The target is a phage head-tail adaptor, or possibly one domain of it.

Target sequence: MRLKRNRLKTYSHRSAISKKDNEGNSYIEYGLPSSFEAEVWPAGGKLQAEMYGQRVNHIQNCRINAGYEVMADEKGRVSYRIGYTTIQEGDGICVYVPGEQEPDYRIVAIRPYRYLTLEVERI

Starting binder, a 68-residue helical minibinder: DDEIEEVMAELMYYEYLFDLFVEDFENGESIDPEEVKEFKEFFKENGIDFEEFFGDNGEELIEILRNA

A model of the two together, with the target as the first chain:
Amino acid sequence: MRLKRNRLKTYSHRSAISKKDNEGNSYIEYGLPSSFEAEVWPAGGKLQAEMYGQRVNHIQNCRINAGYEVMADEKGRVSYRIGYTTIQEGDGICVYVPGEQEPDYRIVAIRPYRYLTLEVERI
Amino acid sequence: DDEIEEVMAELMYYEYLFDLFVEDFENGESIDPEEVKEFKEFFKENGIDFEEFFGDNGEELIEILRNA
């Protein structure tokens, strides 16, 4: 089954890379952008309203038009590979900004079924 | 690890798709029959009666979806 083409748009993913400054404080840098096609829509409905409460107004759903592989590291932390890109919770998604800019959204949940659905929250 | 969680993820998409059907219906536009077919198959495969699930979203729209 494929997503309807006329609602698909191109977005960018950028991996979150944890770094430390000279004083030992943690911060996030984002890796290079990688493009993907997806359908994006505002969070809502019964399930998400109960899950997020008032935060639901800052959540977008992003259903990726591609197959994926489930990956796990030695500690059992899960990530998802789509083409050459590995996606995991905490990564950045450029929804309304160009891919070369700082992401405007952050992945807060990943729902794997026939297609990978990301729930992203405005930064 | 749960088939139930996977069905819930897909349910979010079909809730959104129903909102698109409502918008098309209210604008007097035709509803995409292939999307209606996918919608109905999802609910049938998972044992969910969409007419009860979406309830009072207009009897005319529900009847159109039923017969599509």

The site centers on target strands carrying Glu39, Trp41, Arg63 and Arg111. Around them lie Lys4, Arg7, Tyr113 and a helical stretch holding Lys46, Leu47 and Gln48. The binder lays its first helix across this surface, while acidic residues in and just before its second helix meet the target's Lys4 and Arg7. All structures here are predicted, and every effect comes from comparing modelled interfaces, with nothing measured.

The first variant, Glu10Tyr, replaces a first-helix residue that rests against the target's Tyr113. It ranks worse, and the model cannot place the binder with confidence. With the target's Arg63 and Arg114 nearby, a flexible acid may suit this spot better than a bulky ring.

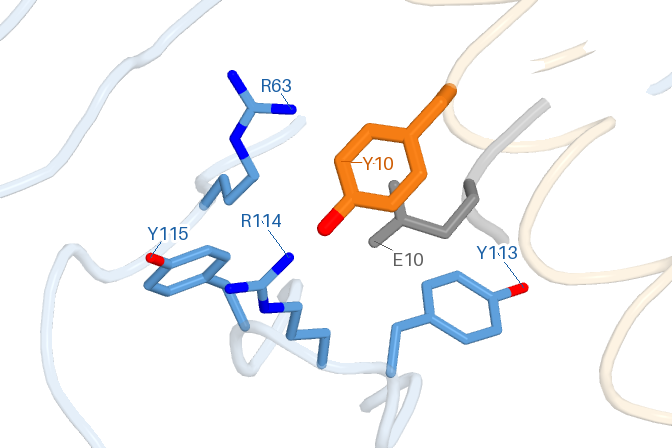
Glu10Tyr near the target's Arg63, Tyr113 and Arg114, with the old side chain gray, the new one orange and target residues blue. In every panel, a dashed line is a polar contact in that particular model; a bond that most other predictions lack is treated as absent in the text.

Phe53Tyr adds a hydroxyl to a third-helix ring that grazes the target's Lys46. The swap is predicted to be helpful and becomes part of the working design, the best so far, on which new variants are built. Tyr53 touches Lys46 just as lightly, so the contacts do not explain the gain.

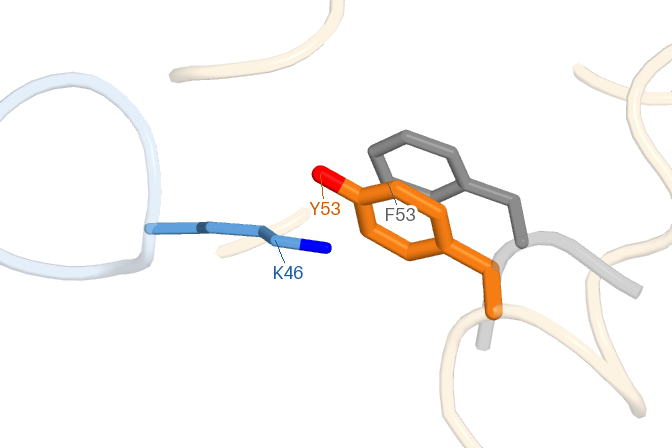
Phe53Tyr beside the target's Lys46.

In the first helix, Tyr16Asn changes a residue that hydrogen-bonds to the target's Glu39 and lies against Trp41. The result is a large predicted loss, with no reliable binding pose. Asparagine can donate a hydrogen bond, but it probably lacks the reach and ring surface to serve both partners.

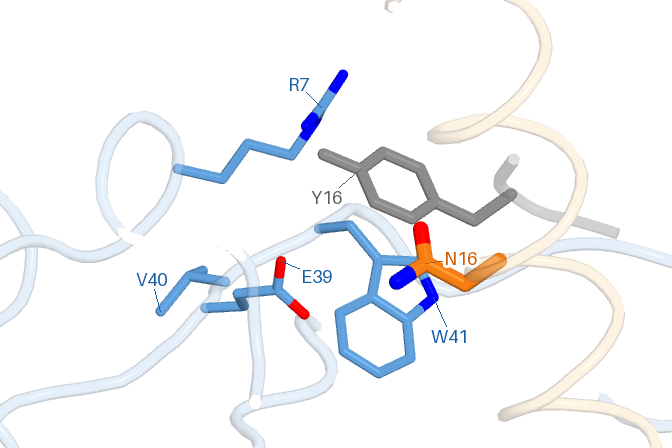
Tyr16Asn with the target's Arg7, Glu39 and Trp41.

Ala9Thr enlarges a small first-helix residue nestled against the target's Arg111 and Tyr113. It is predicted to boost binding and is kept. Threonine retains both neighbors and reaches the target's Thr117, suggesting that it fills spare room. The binder's Tyr53 also settles more closely against Lys46.

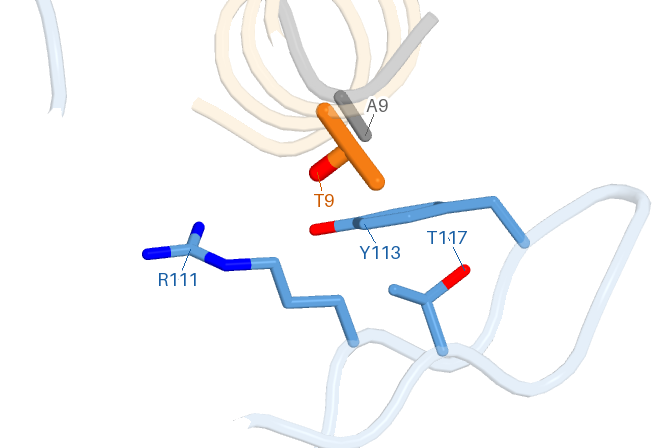
Ala9Thr among the target's Arg111, Tyr113 and Thr117.

Tyr14Asp alters a first-helix residue with no lasting hold on the target. This is predicted to be strongly deleterious, and the binder's placement becomes uncertain. Target contacts offer no explanation. The ring may support the binder's own fold, and aspartate is a poor helix former.

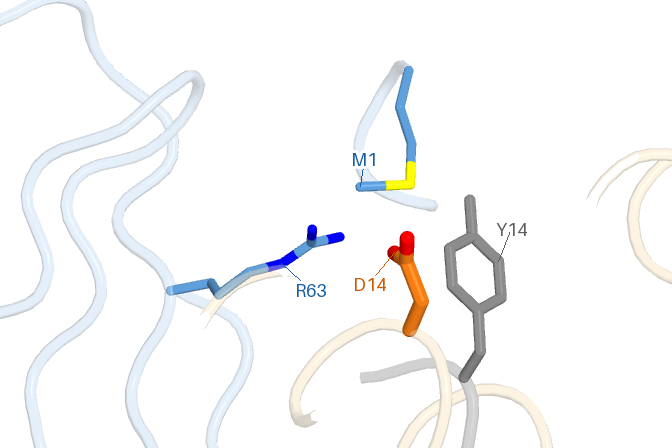
Tyr14Asp, overlaid on the earlier design's pose, with the target's Met1 and Arg63.

Met12Tyr puts a ring where the binder's methionine lies against the target's Gln48 and Arg111. The variant ranks worse. Tyr12 keeps Gln48 but exchanges Arg111 for Leu47, while the binder's Glu5 gains a hydrogen bond to Tyr113. A flexible chain likely fits this space better than a rigid ring.

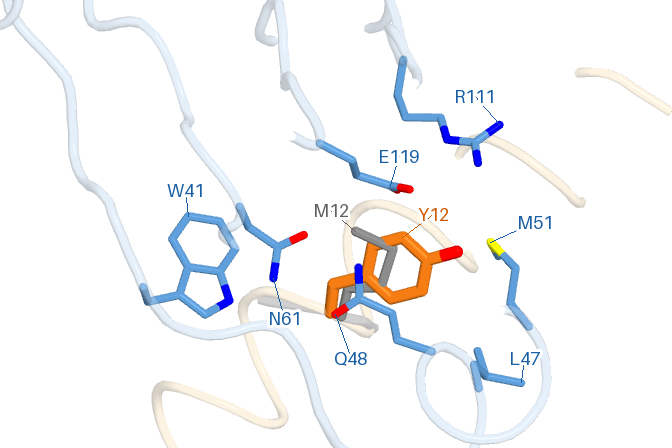
Met12Tyr near the target's Leu47, Gln48 and Arg111.

The next variant combines Glu6Tyr, Met12Glu, Tyr16Thr and Leu20Ser along the first helix. On the target, Glu6 touches Tyr113, Met12 meets Gln48 and Arg111, Tyr16 engages Glu39 and Trp41, and Leu20 leans on Arg7. Predicted binding falls sharply, and no dependable pose emerges. Stripping so much nonpolar surface from positions 12, 16 and 20 is a plausible cause, though no swap can be singled out.

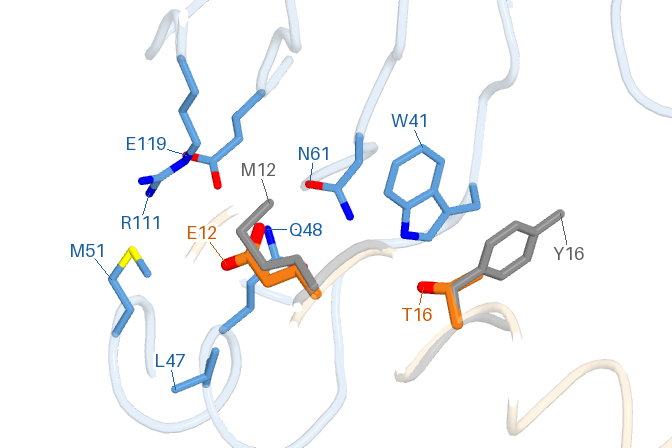
Met12Glu and Tyr16Thr, overlaid on the earlier design's pose, with the target's Trp41, Gln48 and Arg111.

In the second helix, Glu35Thr replaces an acid that touches the target's Lys4 and forms a salt bridge with Arg7. The swap is predicted to be harmful. Threonine only brushes Arg7, and the missing charge is the likely reason. Elsewhere, the binder's Glu5 trades its Arg111 salt bridge for a hydrogen bond to Tyr113, Tyr16 loses its bond to Glu39, and Tyr53 loosens from Lys46.

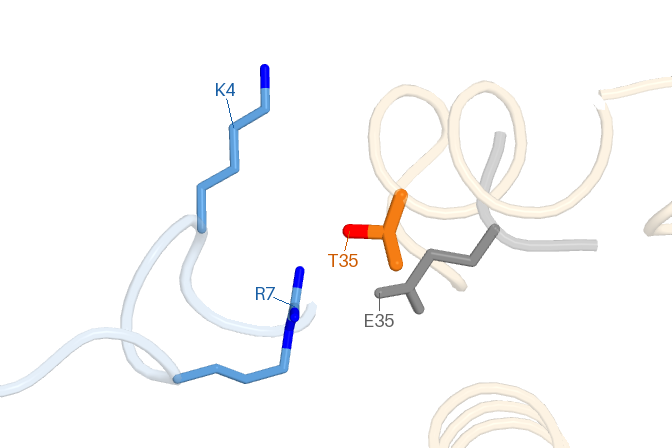
Glu35Thr beside the target's Lys4 and Arg7.

Glu15Lys reverses the charge of a first-helix residue that skims the target from Gly44 to Leu47. It ranks far worse. The lysine finds no stable partner, and the binder's Glu5, Met12 and Tyr53 lose contact with Tyr113, Arg111 and Lys46, respectively. Repulsion from the target's Lys46 may unsettle the interface.

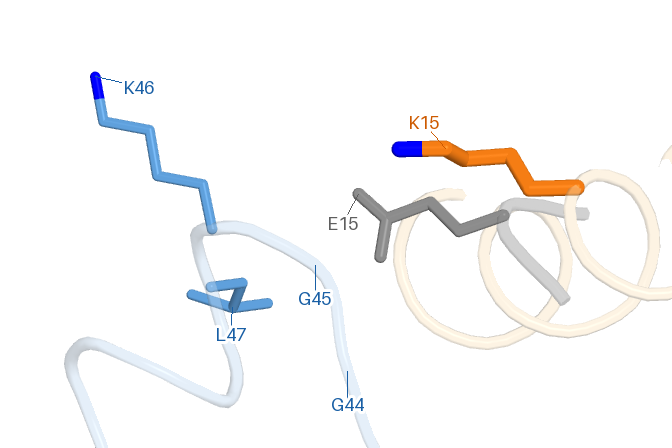
Glu15Lys alongside the target's Gly44, Gly45, Lys46 and Leu47.

Tyr16His and Glu38Asp come as a pair. The binder's Tyr16 engages Glu39 and Trp41, while Glu38, in the second helix, lightly touches the target's Arg2. Together they give a predicted gain, and both enter the working design. His16 keeps the hydrogen bond to Glu39 and the contact with Trp41, whereas Asp38 has no regular partner. Histidine apparently offers the combination of ring and donor that asparagine lacks, although either swap could account for the gain.

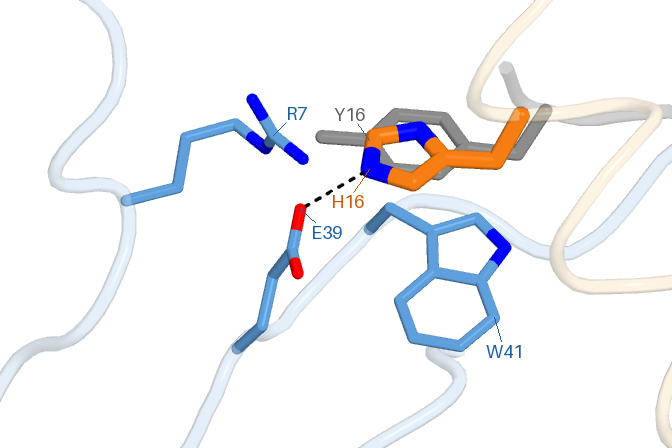
Tyr16His with the target's Arg7, Glu39 and Trp41.

Another pair, Glu6Asp and Asp32Val, changes the binder's glutamate against Tyr113 and a loop residue that currently has no consistent target contact. It is predicted to diminish binding greatly. Asp6 still meets Tyr113, and Val32 grazes the target's Leu3. The binder's Glu10 gains contact with Tyr113, but Glu5 and Thr9 lose it, and the bridge from Glu5 to Arg111 breaks. The first helix may have shifted, through either swap or both.

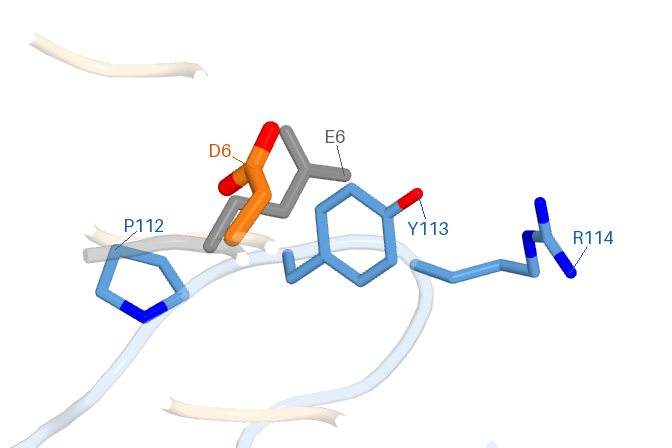
Glu6Asp near the target's Pro112, Tyr113 and Arg114.

Asp2Glu lengthens an acid at the start of the binder that just reaches the target's Tyr113. It is predicted to be neutral and is not adopted. The contact stays faint, as might be expected for a conservative change at the rim.

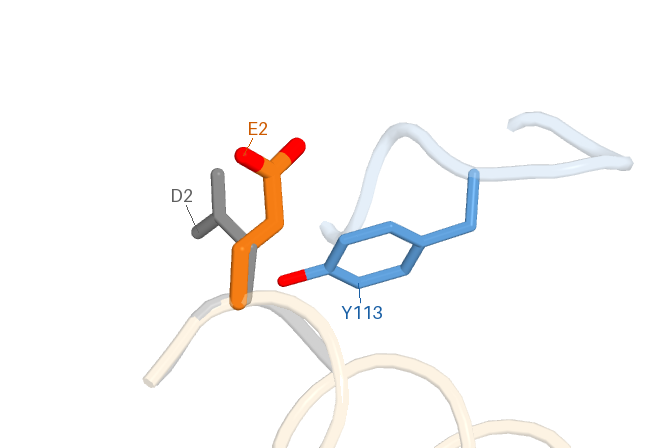
Asp2Glu beside the target's Tyr113.

Glu5Asn, Glu10Ile, Tyr13Phe and Glu29Gln are made together. The binder's Glu5 bridges to Arg111 and touches Tyr113, Glu10 brushes Arg114, and Glu29 sits in a loop without a steady partner. Its Tyr13 lies against Trp41 and hydrogen-bonds to Arg7, Glu39 and Arg63. The set is predicted to be very harmful, leaving the pose unresolved. Losing the Tyr13 hydroxyl and several acids opposite an arginine-rich site could explain this, but their shares cannot be separated.

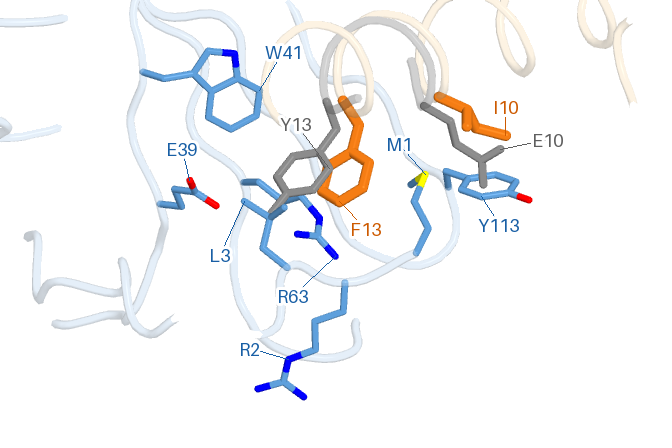
Tyr13Phe and Glu10Ile with the target's Glu39, Trp41, Arg63 and Tyr113.

The following variant carries Glu6Ile, Leu20Val, Asp24Met and Ser30His. In the first helix, Glu6 meets the target's Tyr113, Leu20 meets Arg7 and Asp24 grazes Arg5, while Ser30, in the loop, holds nothing consistently. A large predicted loss follows. Ile6 and Val20 keep their partners, and Met24 and His30 have none. However, the binder's Leu11 slips off Leu47 and Tyr13 fits less closely against Glu39. Isoleucine and valine branch near the backbone and might disturb how the helix sits, though the cause is not isolated.

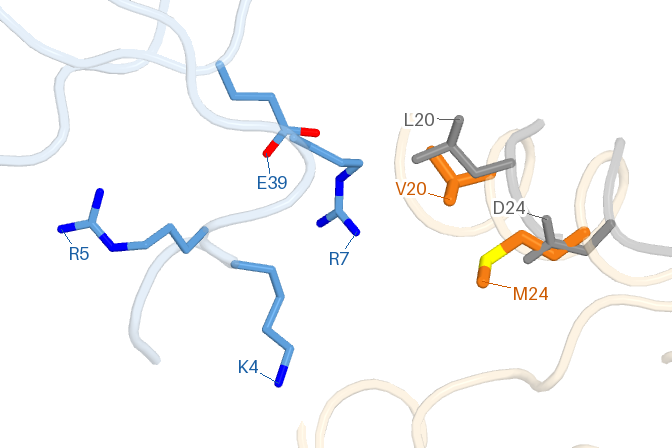
Leu20Val and Asp24Met near the target's Lys4, Arg5 and Arg7.

Leu11Trp and Leu17Gln replace first-helix leucines, the former resting on the target's Leu47 and the latter just touching Arg7. The variant ranks much worse, and the model settles on no trustworthy arrangement. Tryptophan may crowd Leu47, or glutamine may weaken the binder's own nonpolar packing.

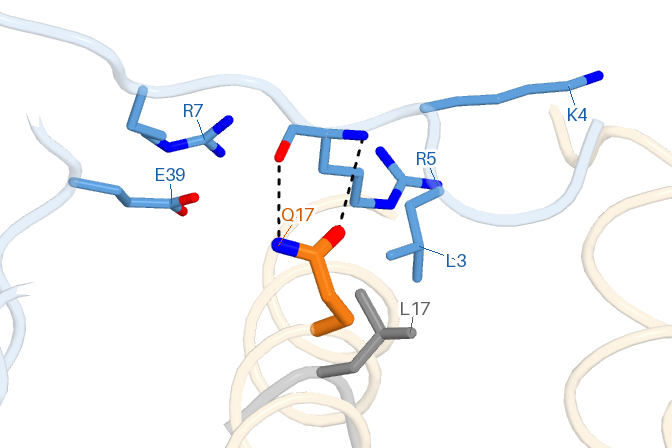
Leu17Gln near the target's Leu3, Arg7 and Glu39.

Glu3Arg, Glu6Tyr, Glu35Asp and Lys37Arg span the first two helices. The binder's Glu6 touches Tyr113 and Glu35 bridges to Arg7, while Glu3 and Lys37 make no persistent target contact. The combination is predicted to be beneficial and is carried forward. Tyr6 lies against Tyr113, Asp35 preserves the salt bridge, and neither new arginine engages the target. The binder's Glu10 now bridges to Arg63 and Tyr13 reaches Met1 and Leu3, although Glu5 leaves Tyr113. Ring against ring at position 6 may help, but Glu6Tyr also appeared in a losing variant and is never tested alone.

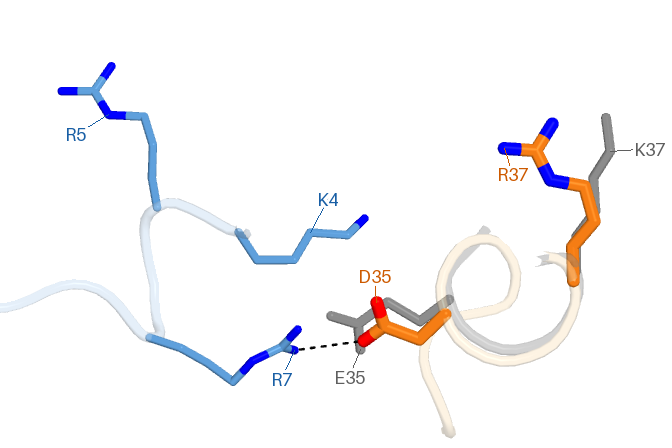
Glu35Asp and Lys37Arg with the target's Lys4, Arg5 and Arg7.

This last variant is the best overall. It carries Glu3Arg, Glu6Tyr, Ala9Thr, Tyr16His, Glu35Asp, Lys37Arg, Glu38Asp and Phe53Tyr, ranks far better than the start, and has a confidently predicted interface.

Final binder: DDRIEYVMTELMYYEHLFDLFVEDFENGESIDPEDVRDFKEFFKENGIDFEEYFGDNGEELIEILRNA

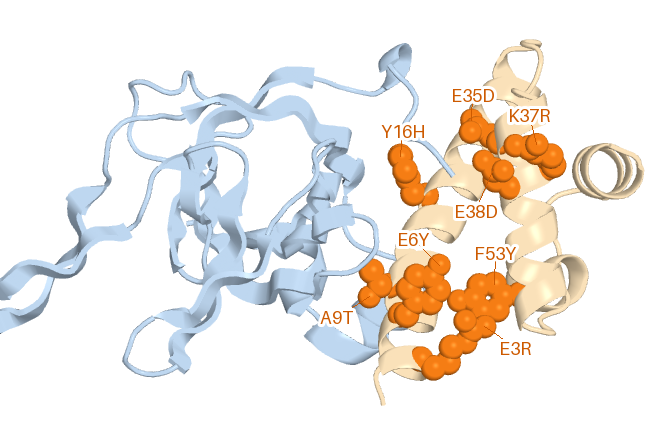
The final complex, with the target pale blue, the binder pale orange and the side chains that differ from the start as orange spheres.

The predictions favor a binder whose first helix carries the interface, with rings that can also hydrogen-bond at its center. Tyr13 bonds to the target's Arg7 and Glu39 while lying against Trp41 and Arg63, and histidine or tyrosine at position 16 serves Glu39 and Trp41. Around them, the binder's Met8 and Leu11 cover Leu47, flexible Met12 fits against Gln48, Arg111 and Glu119, and Leu20 meets Arg7. Threonine is preferred to alanine at position 9, tyrosine is preferred to phenylalanine at 53, and a ring at 6 is compatible with the target's Tyr113.

The modelled interface also pairs binder acids with the target's positive charges: Glu5 with Arg111, Glu10 with Arg63, Asp32 and Glu34 with Lys4, and Asp35 with Arg7. The predictions argue against tyrosine at binder positions 10 or 12, a short, ringless side chain at 16, lysine at 15 and loss of the acid at 35. They also warn against aspartate in place of Tyr14, a reminder that a residue can matter without holding the target directly.